User: Which surface of the target, a BrnT family toxin from Pseudomonadota, does this 88-residue minibinder cover?

Target: MIITFDPAKRDRTLSERGLDFADAVEVFAGRTIDIPDERFDYGEDRVLSVGHLRNRMVIVVWTQEADARRIISMRKANDREQTRFGQRLGEG

Starting binder: QQQQQQQEEAGLSPEARLKLRYRRRLSRMFRALMKEAKEAGDEALLARLEAAFVAMVAATKLAEYQRMFAELVRHFPETVGPYENDDQ

This is the structural model for those sequences.
Amino acid sequence: MIITFDPAKRDRTLSERGLDFADAVEVFAGRTIDIPDERFDYGEDRVLSVGHLRNRMVIVVWTQEADARRIISMRKANDREQTRFGQRLGEG
Amino acid sequence: QQQQQQQEEAGLSPEARLKLRYRRRLSRMFRALMKEAKEAGDEALLARLEAAFVAMVAATKLAEYQRMFAELVRHFPETVGPYENDDQ
């Protein structure tokens, strides 16, 4: 799987949240819950993937560009999201 | 918007242009169907459409898009324009 991203946004997210967009390959290699991201009209089709990075539930927003997944954002799931998705991702 | 679409297609191979056109069309069809299913409260249909939308976004091969389009038209012929229905 090829991962791409905006380097400036990757650097900010790593600095501010401790999450590296490059690690999305590990999230996608595990179990995920994938949902259309219809929160706004982005002018492209985005997917929200809920999964784990190591032992942390994270949410990755991405779109497909040719043969690469472009990572748009990555953040930790909040308590409500962990409750909502935890059973569907297993007891972990 | 038409100007943006032509700029996005510039420099693409014929196959890549066709994939992009299929993806744009499928996106509009899925979004309309998901909206209708949500308004109707049909949660089972909405879940199936959402899964299919995600599969469309993740697809990379022309044959996948063509198969998805054919399946969607078969199950939801109302999403195809009048002239396209005449060809099928």

Expert: It covers strands bearing the target's Asp34, Ile35, Pro36, Val47, Trp62, Gln64 and Arg69, plus acidic loop residues including Glu38, Glu44 and Asp45. All structures and outcomes here are computed, with no assay behind them. Each variant is compared with the template, the best design so far.

User: Binder Val57, in helix 3, rests against the target's Asp45, Val47 and Trp62. Should V57F be avoided?

Expert: Yes, predicted binding drops sharply. No reliable pose emerges, perhaps because a phenyl ring overfills the space that valine occupies.

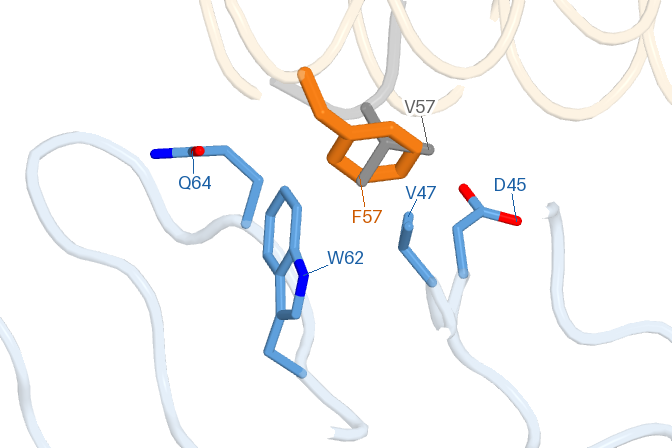
V57F near target Asp45, Val47 and Trp62, with the old side chain gray, the new one orange and target residues blue. Throughout, dashed lines are the polar contacts of just the one model drawn; the text goes by what most predictions agree on, which may be fewer bonds.

User: In binder helix 2, Arg23 hydrogen-bonds to the target's Gln64 backbone and Met34 grazes its Pro36 and Glu38; Glu50, in helix 3, lies against that proline. Is binding gained or reduced with R23P, M34F and E50D?

Expert: Greatly reduced, by prediction, and the binder's placement is uncertain. Proline may disrupt helix 2, though the swaps are not separated here.

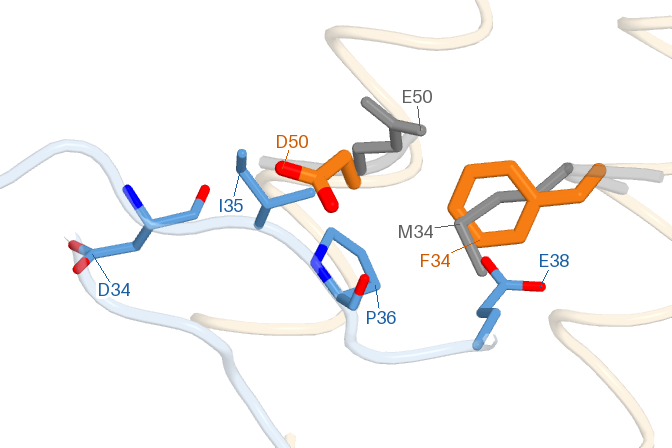
E50D and M34F overlaid on the earlier pose, near target Pro36 and Glu38.

User: Binder Ser27 hydrogen-bonds to target Asp45, binder Phe53 presses on target Pro36 and Asp45, and binder Ala58 skims target Trp62, Gln64 and Arg69. Categorise S27I, F53R and A58K together: affinity-enhancing, affinity-reducing or affinity-neutral.

Expert: Strongly affinity-reducing, as modelled. There is no dependable pose, but losing both a hydrogen-bonding hydroxyl and an aromatic ring could be costly.

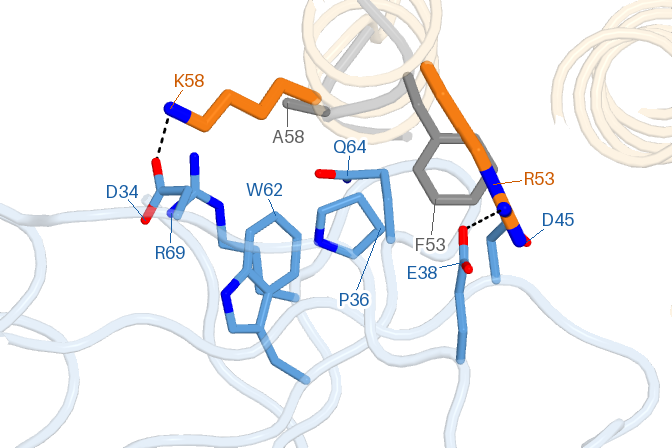
F53R and A58K near target Pro36, Asp45, Trp62 and Arg69.

User: Can you tell me whether R23K with E50Q damages the interface, given the old side chains' contacts with target Gln64 and Pro36?

Expert: No, the pair is predicted to benefit binding, and this variant becomes the template. Binder Lys23 loses the hydrogen bond and only brushes target Gln64, while binder Gln50 stays against target Pro36. Removing a negative charge near an acidic surface may help, though neither swap is tested alone.

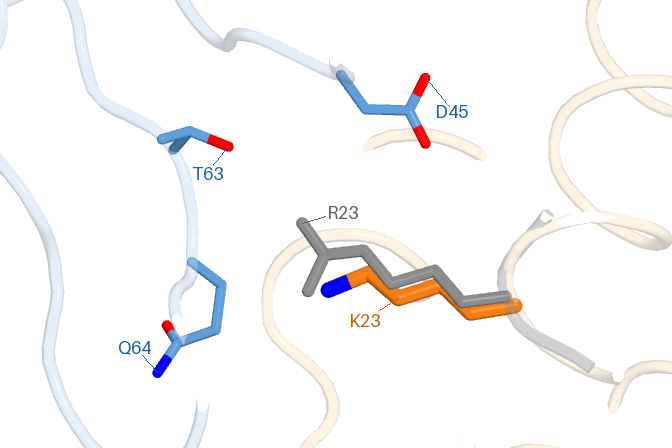
R23K near target Asp45, Thr63 and Gln64.

User: Binder Ala58, in helix 3, hardly reaches target Trp62, Gln64 and Arg69. Should A58E be avoided?

Expert: Yes, computed binding drops. The glutamate meets target Trp62 and forms a salt bridge with Arg69, but sits near the target's negative Asp34. Binder Val57 and Thr60 also lose contact with target Asp45 and Gln64, respectively. Repulsion and lost packing probably outweigh the bridge.

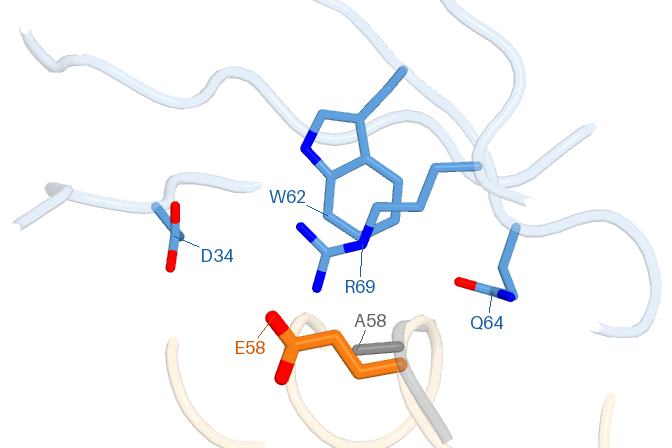
A58E among target Asp34, Trp62, Gln64 and Arg69.

User: Binder Arg31, in helix 2, forms a salt bridge with target Asp45, while binder Met34 and Gln50 border target Pro36. Is binding gained or reduced with R31E, M34S and Q50T?

Expert: Predicted binding is much reduced, with no trustworthy pose. One plausible cause is the charge reversal, which would set an acid opposite target Asp45.

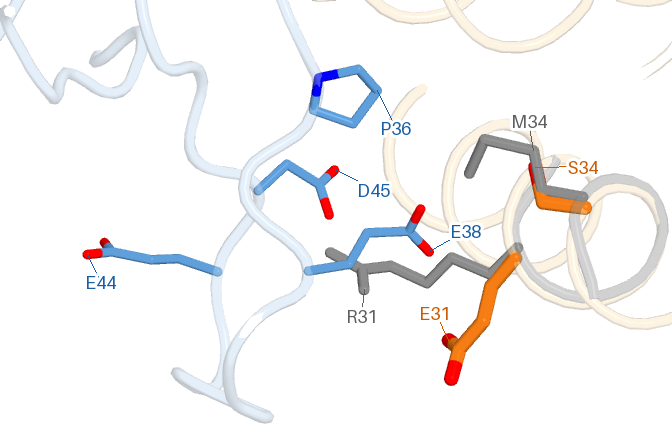
R31E and M34S overlaid on the earlier pose, near target Pro36, Glu38, Glu44 and Asp45.

User: How would you categorise R31D with Q50I, which replace the same partners of target Asp45 and Pro36?

Expert: Strongly affinity-reducing, the prediction says. The complex is again uncertain; aspartate would likely turn attraction into repulsion, although the isoleucine may contribute.

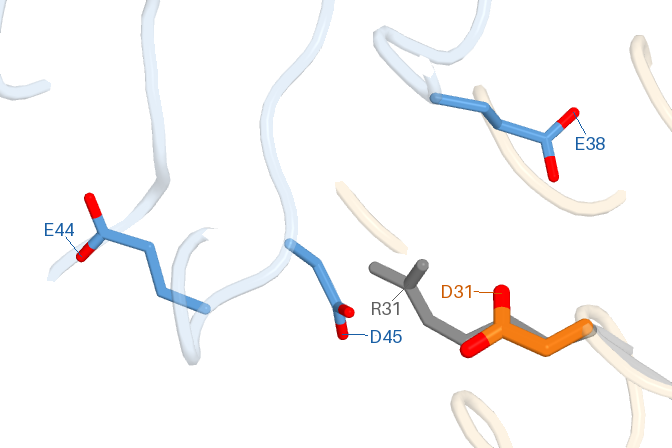
R31D overlaid on the earlier pose, near target Glu38, Glu44 and Asp45.

User: Binder Lys23 brushes target Gln64, and binder Phe53, in helix 3, covers target Pro36 and Asp45. Does K23R with F53K damage the interface?

Expert: Yes, binding is expected to suffer badly. Binder Arg23 still only brushes its partner. Binder Lys53 keeps both contacts and adds salt bridges to target Glu38 and Asp45, and binder Met34 settles against that glutamate. However, binder Arg31 and Lys38 lose their bridges to those acids, so the new lysine may merely displace existing partners while sacrificing the ring.

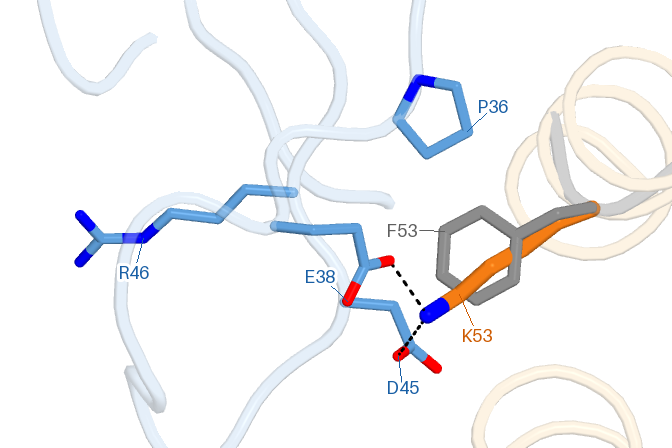
F53K near target Pro36, Glu38 and Asp45.

User: Binder Val57 sits on target Asp45, Val47 and Trp62, and binder Ala58 skims that tryptophan. Should V57E with A58Y be avoided?

Expert: Yes, modelled binding drops steeply, leaving no credible pose. Burying a charge against hydrophobic residues, next to an acid, is probably unfavourable, and tyrosine may add crowding.

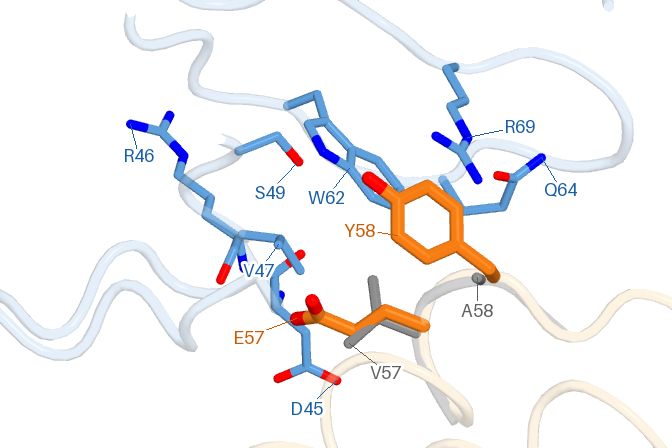
V57E and A58Y overlaid on the earlier pose, near target Asp45, Val47, Trp62 and Arg69.

User: Is binding gained or reduced with F53W, which enlarges the binder's ring over target Pro36 and Asp45?

Expert: Greatly reduced, as computed. Tryptophan keeps both contacts and reaches target Val47, but binder Val54 comes off target Pro36. The larger ring may disturb its neighbour's fit.

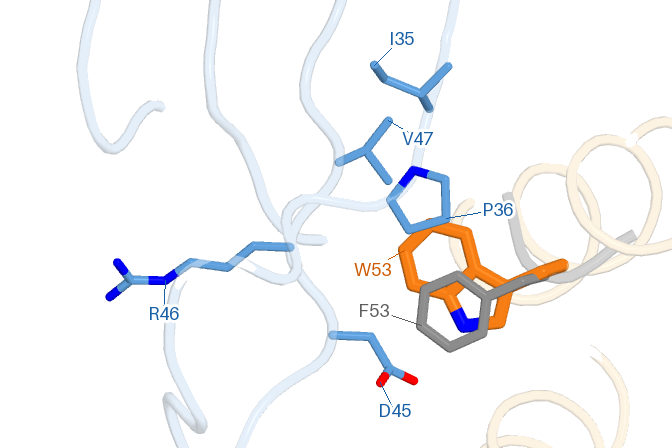
F53W near target Pro36, Asp45 and Val47.

User: Binder Met34 lightly touches target Pro36 and Glu38. Categorise M34F alone.

Expert: Strongly affinity-reducing, by prediction. The ring lies against target Glu38, where it may keep water or charged partners from the carboxylate.

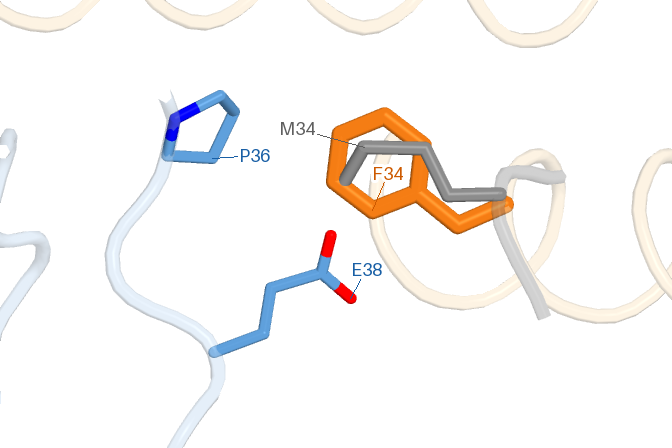
M34F beside target Pro36 and Glu38.

User: Binder Met34 grazes target Glu38, binder Val54 nestles against target Asp34, Pro36 and Val47, and binder Thr60, in a loop, starts out against target Gln64. Do M34I, V54I and T60G damage the interface?

Expert: Yes, predicted binding suffers heavily, and no pose is convincing. Extra bulk at binder position 54 or a floppier loop could each be responsible.

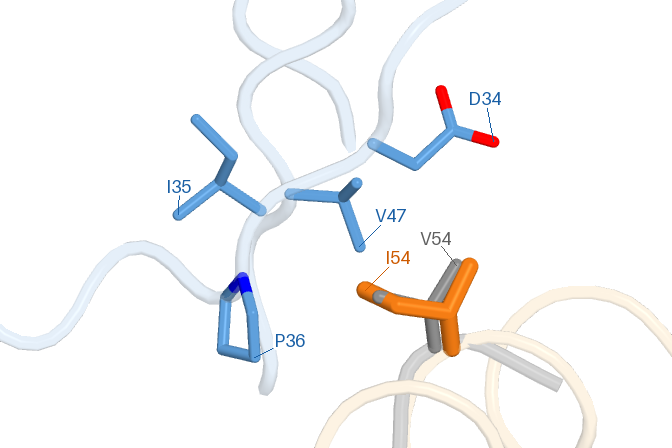
V54I near target Asp34, Ile35, Pro36 and Val47.

User: Binder Arg31 and Lys38 form salt bridges with target Asp45 and Glu38, and binder loop residue Ala59 just reaches target Gln64. Should R31L with K38G and A59V be avoided?

Expert: Yes, expected binding falls a long way. The binder cannot be placed reliably, plausibly because both bridging charges are gone.

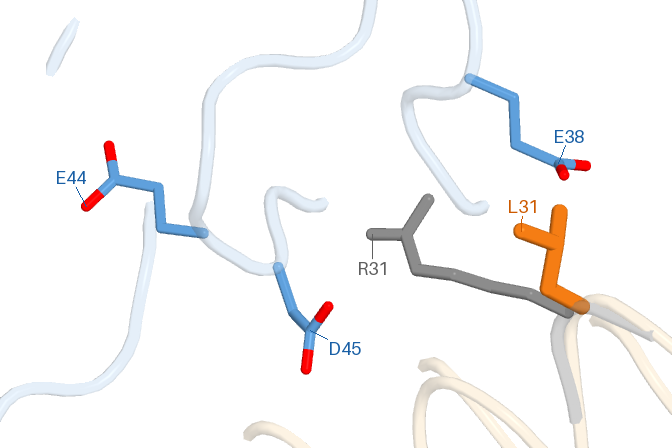
R31L overlaid on the earlier pose, near target Glu38, Glu44 and Asp45.

User: Binder Phe53 covers target Pro36 and Asp45, and binder Met56, also in helix 3, skims that aspartate. Is binding gained or reduced with F53K and M56H?

Expert: Much reduced in the prediction. No firm pose explains it, but it fits a preference for phenylalanine at binder position 53.

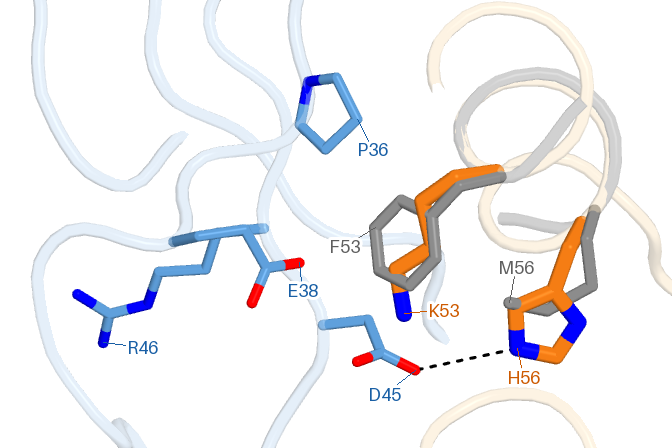
F53K and M56H near target Pro36, Glu38 and Asp45.

User: Binder Glu84, in helix 5, has no consistent target contact. Which category does E84V fall in?

Expert: Affinity-enhancing, as modelled, so the swap joins the template. Valine makes no lasting contact either, so the contacts do not explain the gain.

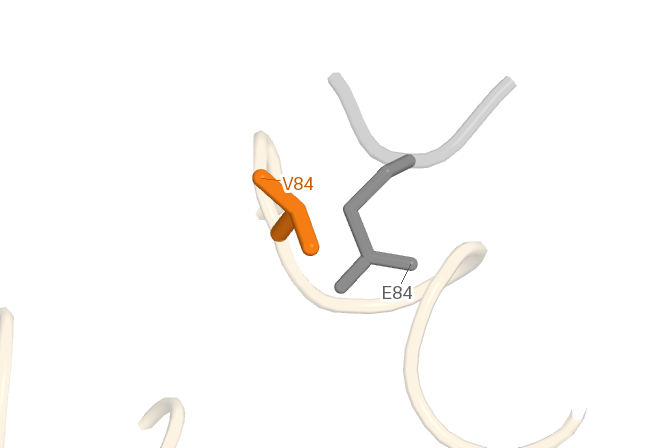
E84V with the old binder overlaid on the new pose and no target residue close enough to draw.

User: Binder Met34 grazes target Glu38, binder Lys38 pairs with that acid, and binder Val54 meets target Asp34, Pro36 and Val47. Can you tell me whether M34I, K38R and V54I damage the interface?

Expert: Yes, computed binding suffers. On the binder, Ile34 loses touch with the target, Arg38 keeps the salt bridge, and Ile54 adds contact with target Ile35. Either isoleucine may fit less well, but neither is isolated.

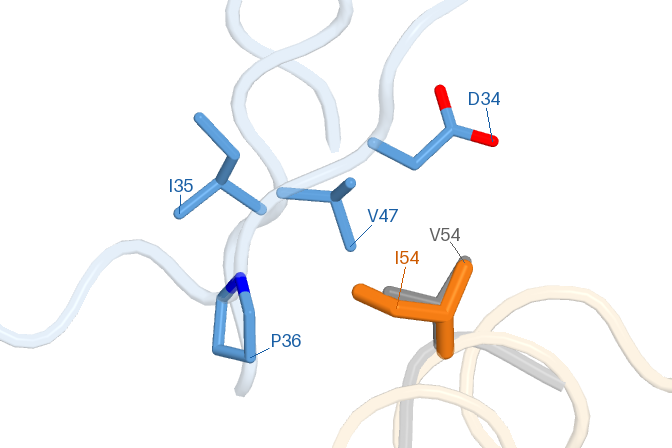
V54I beside target Asp34, Ile35, Pro36 and Val47.

User: Binder Lys23 and Met56 only brush target Gln64 and Asp45, respectively, and binder Lys38 bridges to target Glu38. Should K23R with K38R and M56Y be avoided?

Expert: No, the combination boosts predicted binding and becomes the template. Binder Arg23 rests on target Gln64, binder Arg38 keeps the bridge, and binder Tyr56 lies against target Asp45 and hydrogen-bonds to it, while binder Val57 leaves that aspartate. Binder Arg31 and Gln50 gain hydrogen bonds to the target's Glu44 backbone and Glu38, respectively. The richer polar network may explain the gain, though no single swap can be credited.

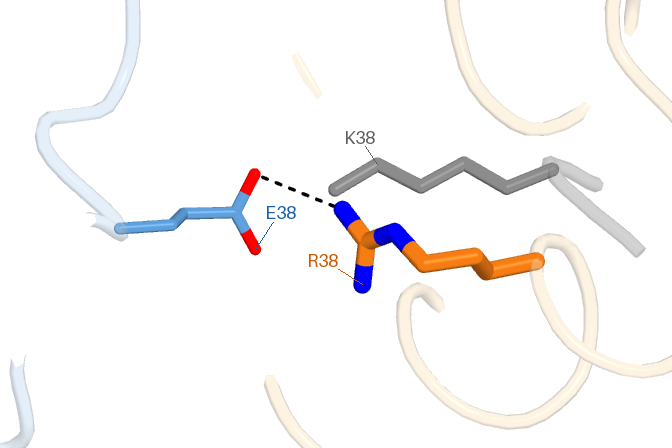
K38R beside target Glu38.

User: Which design is best overall?

Expert: That last template, predicted to bind far better than the start. It carries K38R, E50Q, M56Y and E84V, with binder position 23 back to arginine.

Final binder: QQQQQQQEEAGLSPEARLKLRYRRRLSRMFRALMKEAREAGDEALLARLQAAFVAYVAATKLAEYQRMFAELVRHFPETVGPYVNDDQ

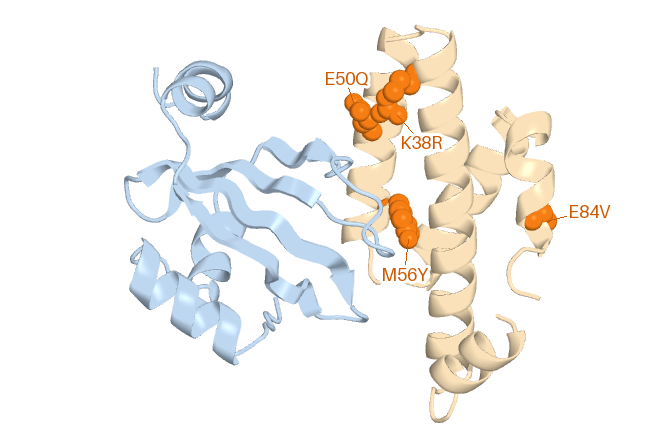
The final complex, with the target pale blue, the binder pale orange and side chains that differ from the start as orange spheres.

User: What does this target want from a binder?

Expert: The predictions favor a snug hydrophobic centre, with binder Phe53, Val54 and Val57 covering the target's Pro36, Val47 and Trp62. Around it they favor positive or neutral polar partners for the acids: binder Ser27, Arg31 and Tyr56 for target Asp45, and binder Arg38 and Gln50 for target Glu38.

They disfavor phenylalanine at binder positions 34 and 57, tryptophan at 53 and glutamate at 58. Combined swaps also argue, less directly, against acids at binder positions 31, 50 and 57, positive charge at 53 and isoleucine at 34 or 54. An added contact is no guarantee of better predicted binding, especially if it displaces an existing salt bridge.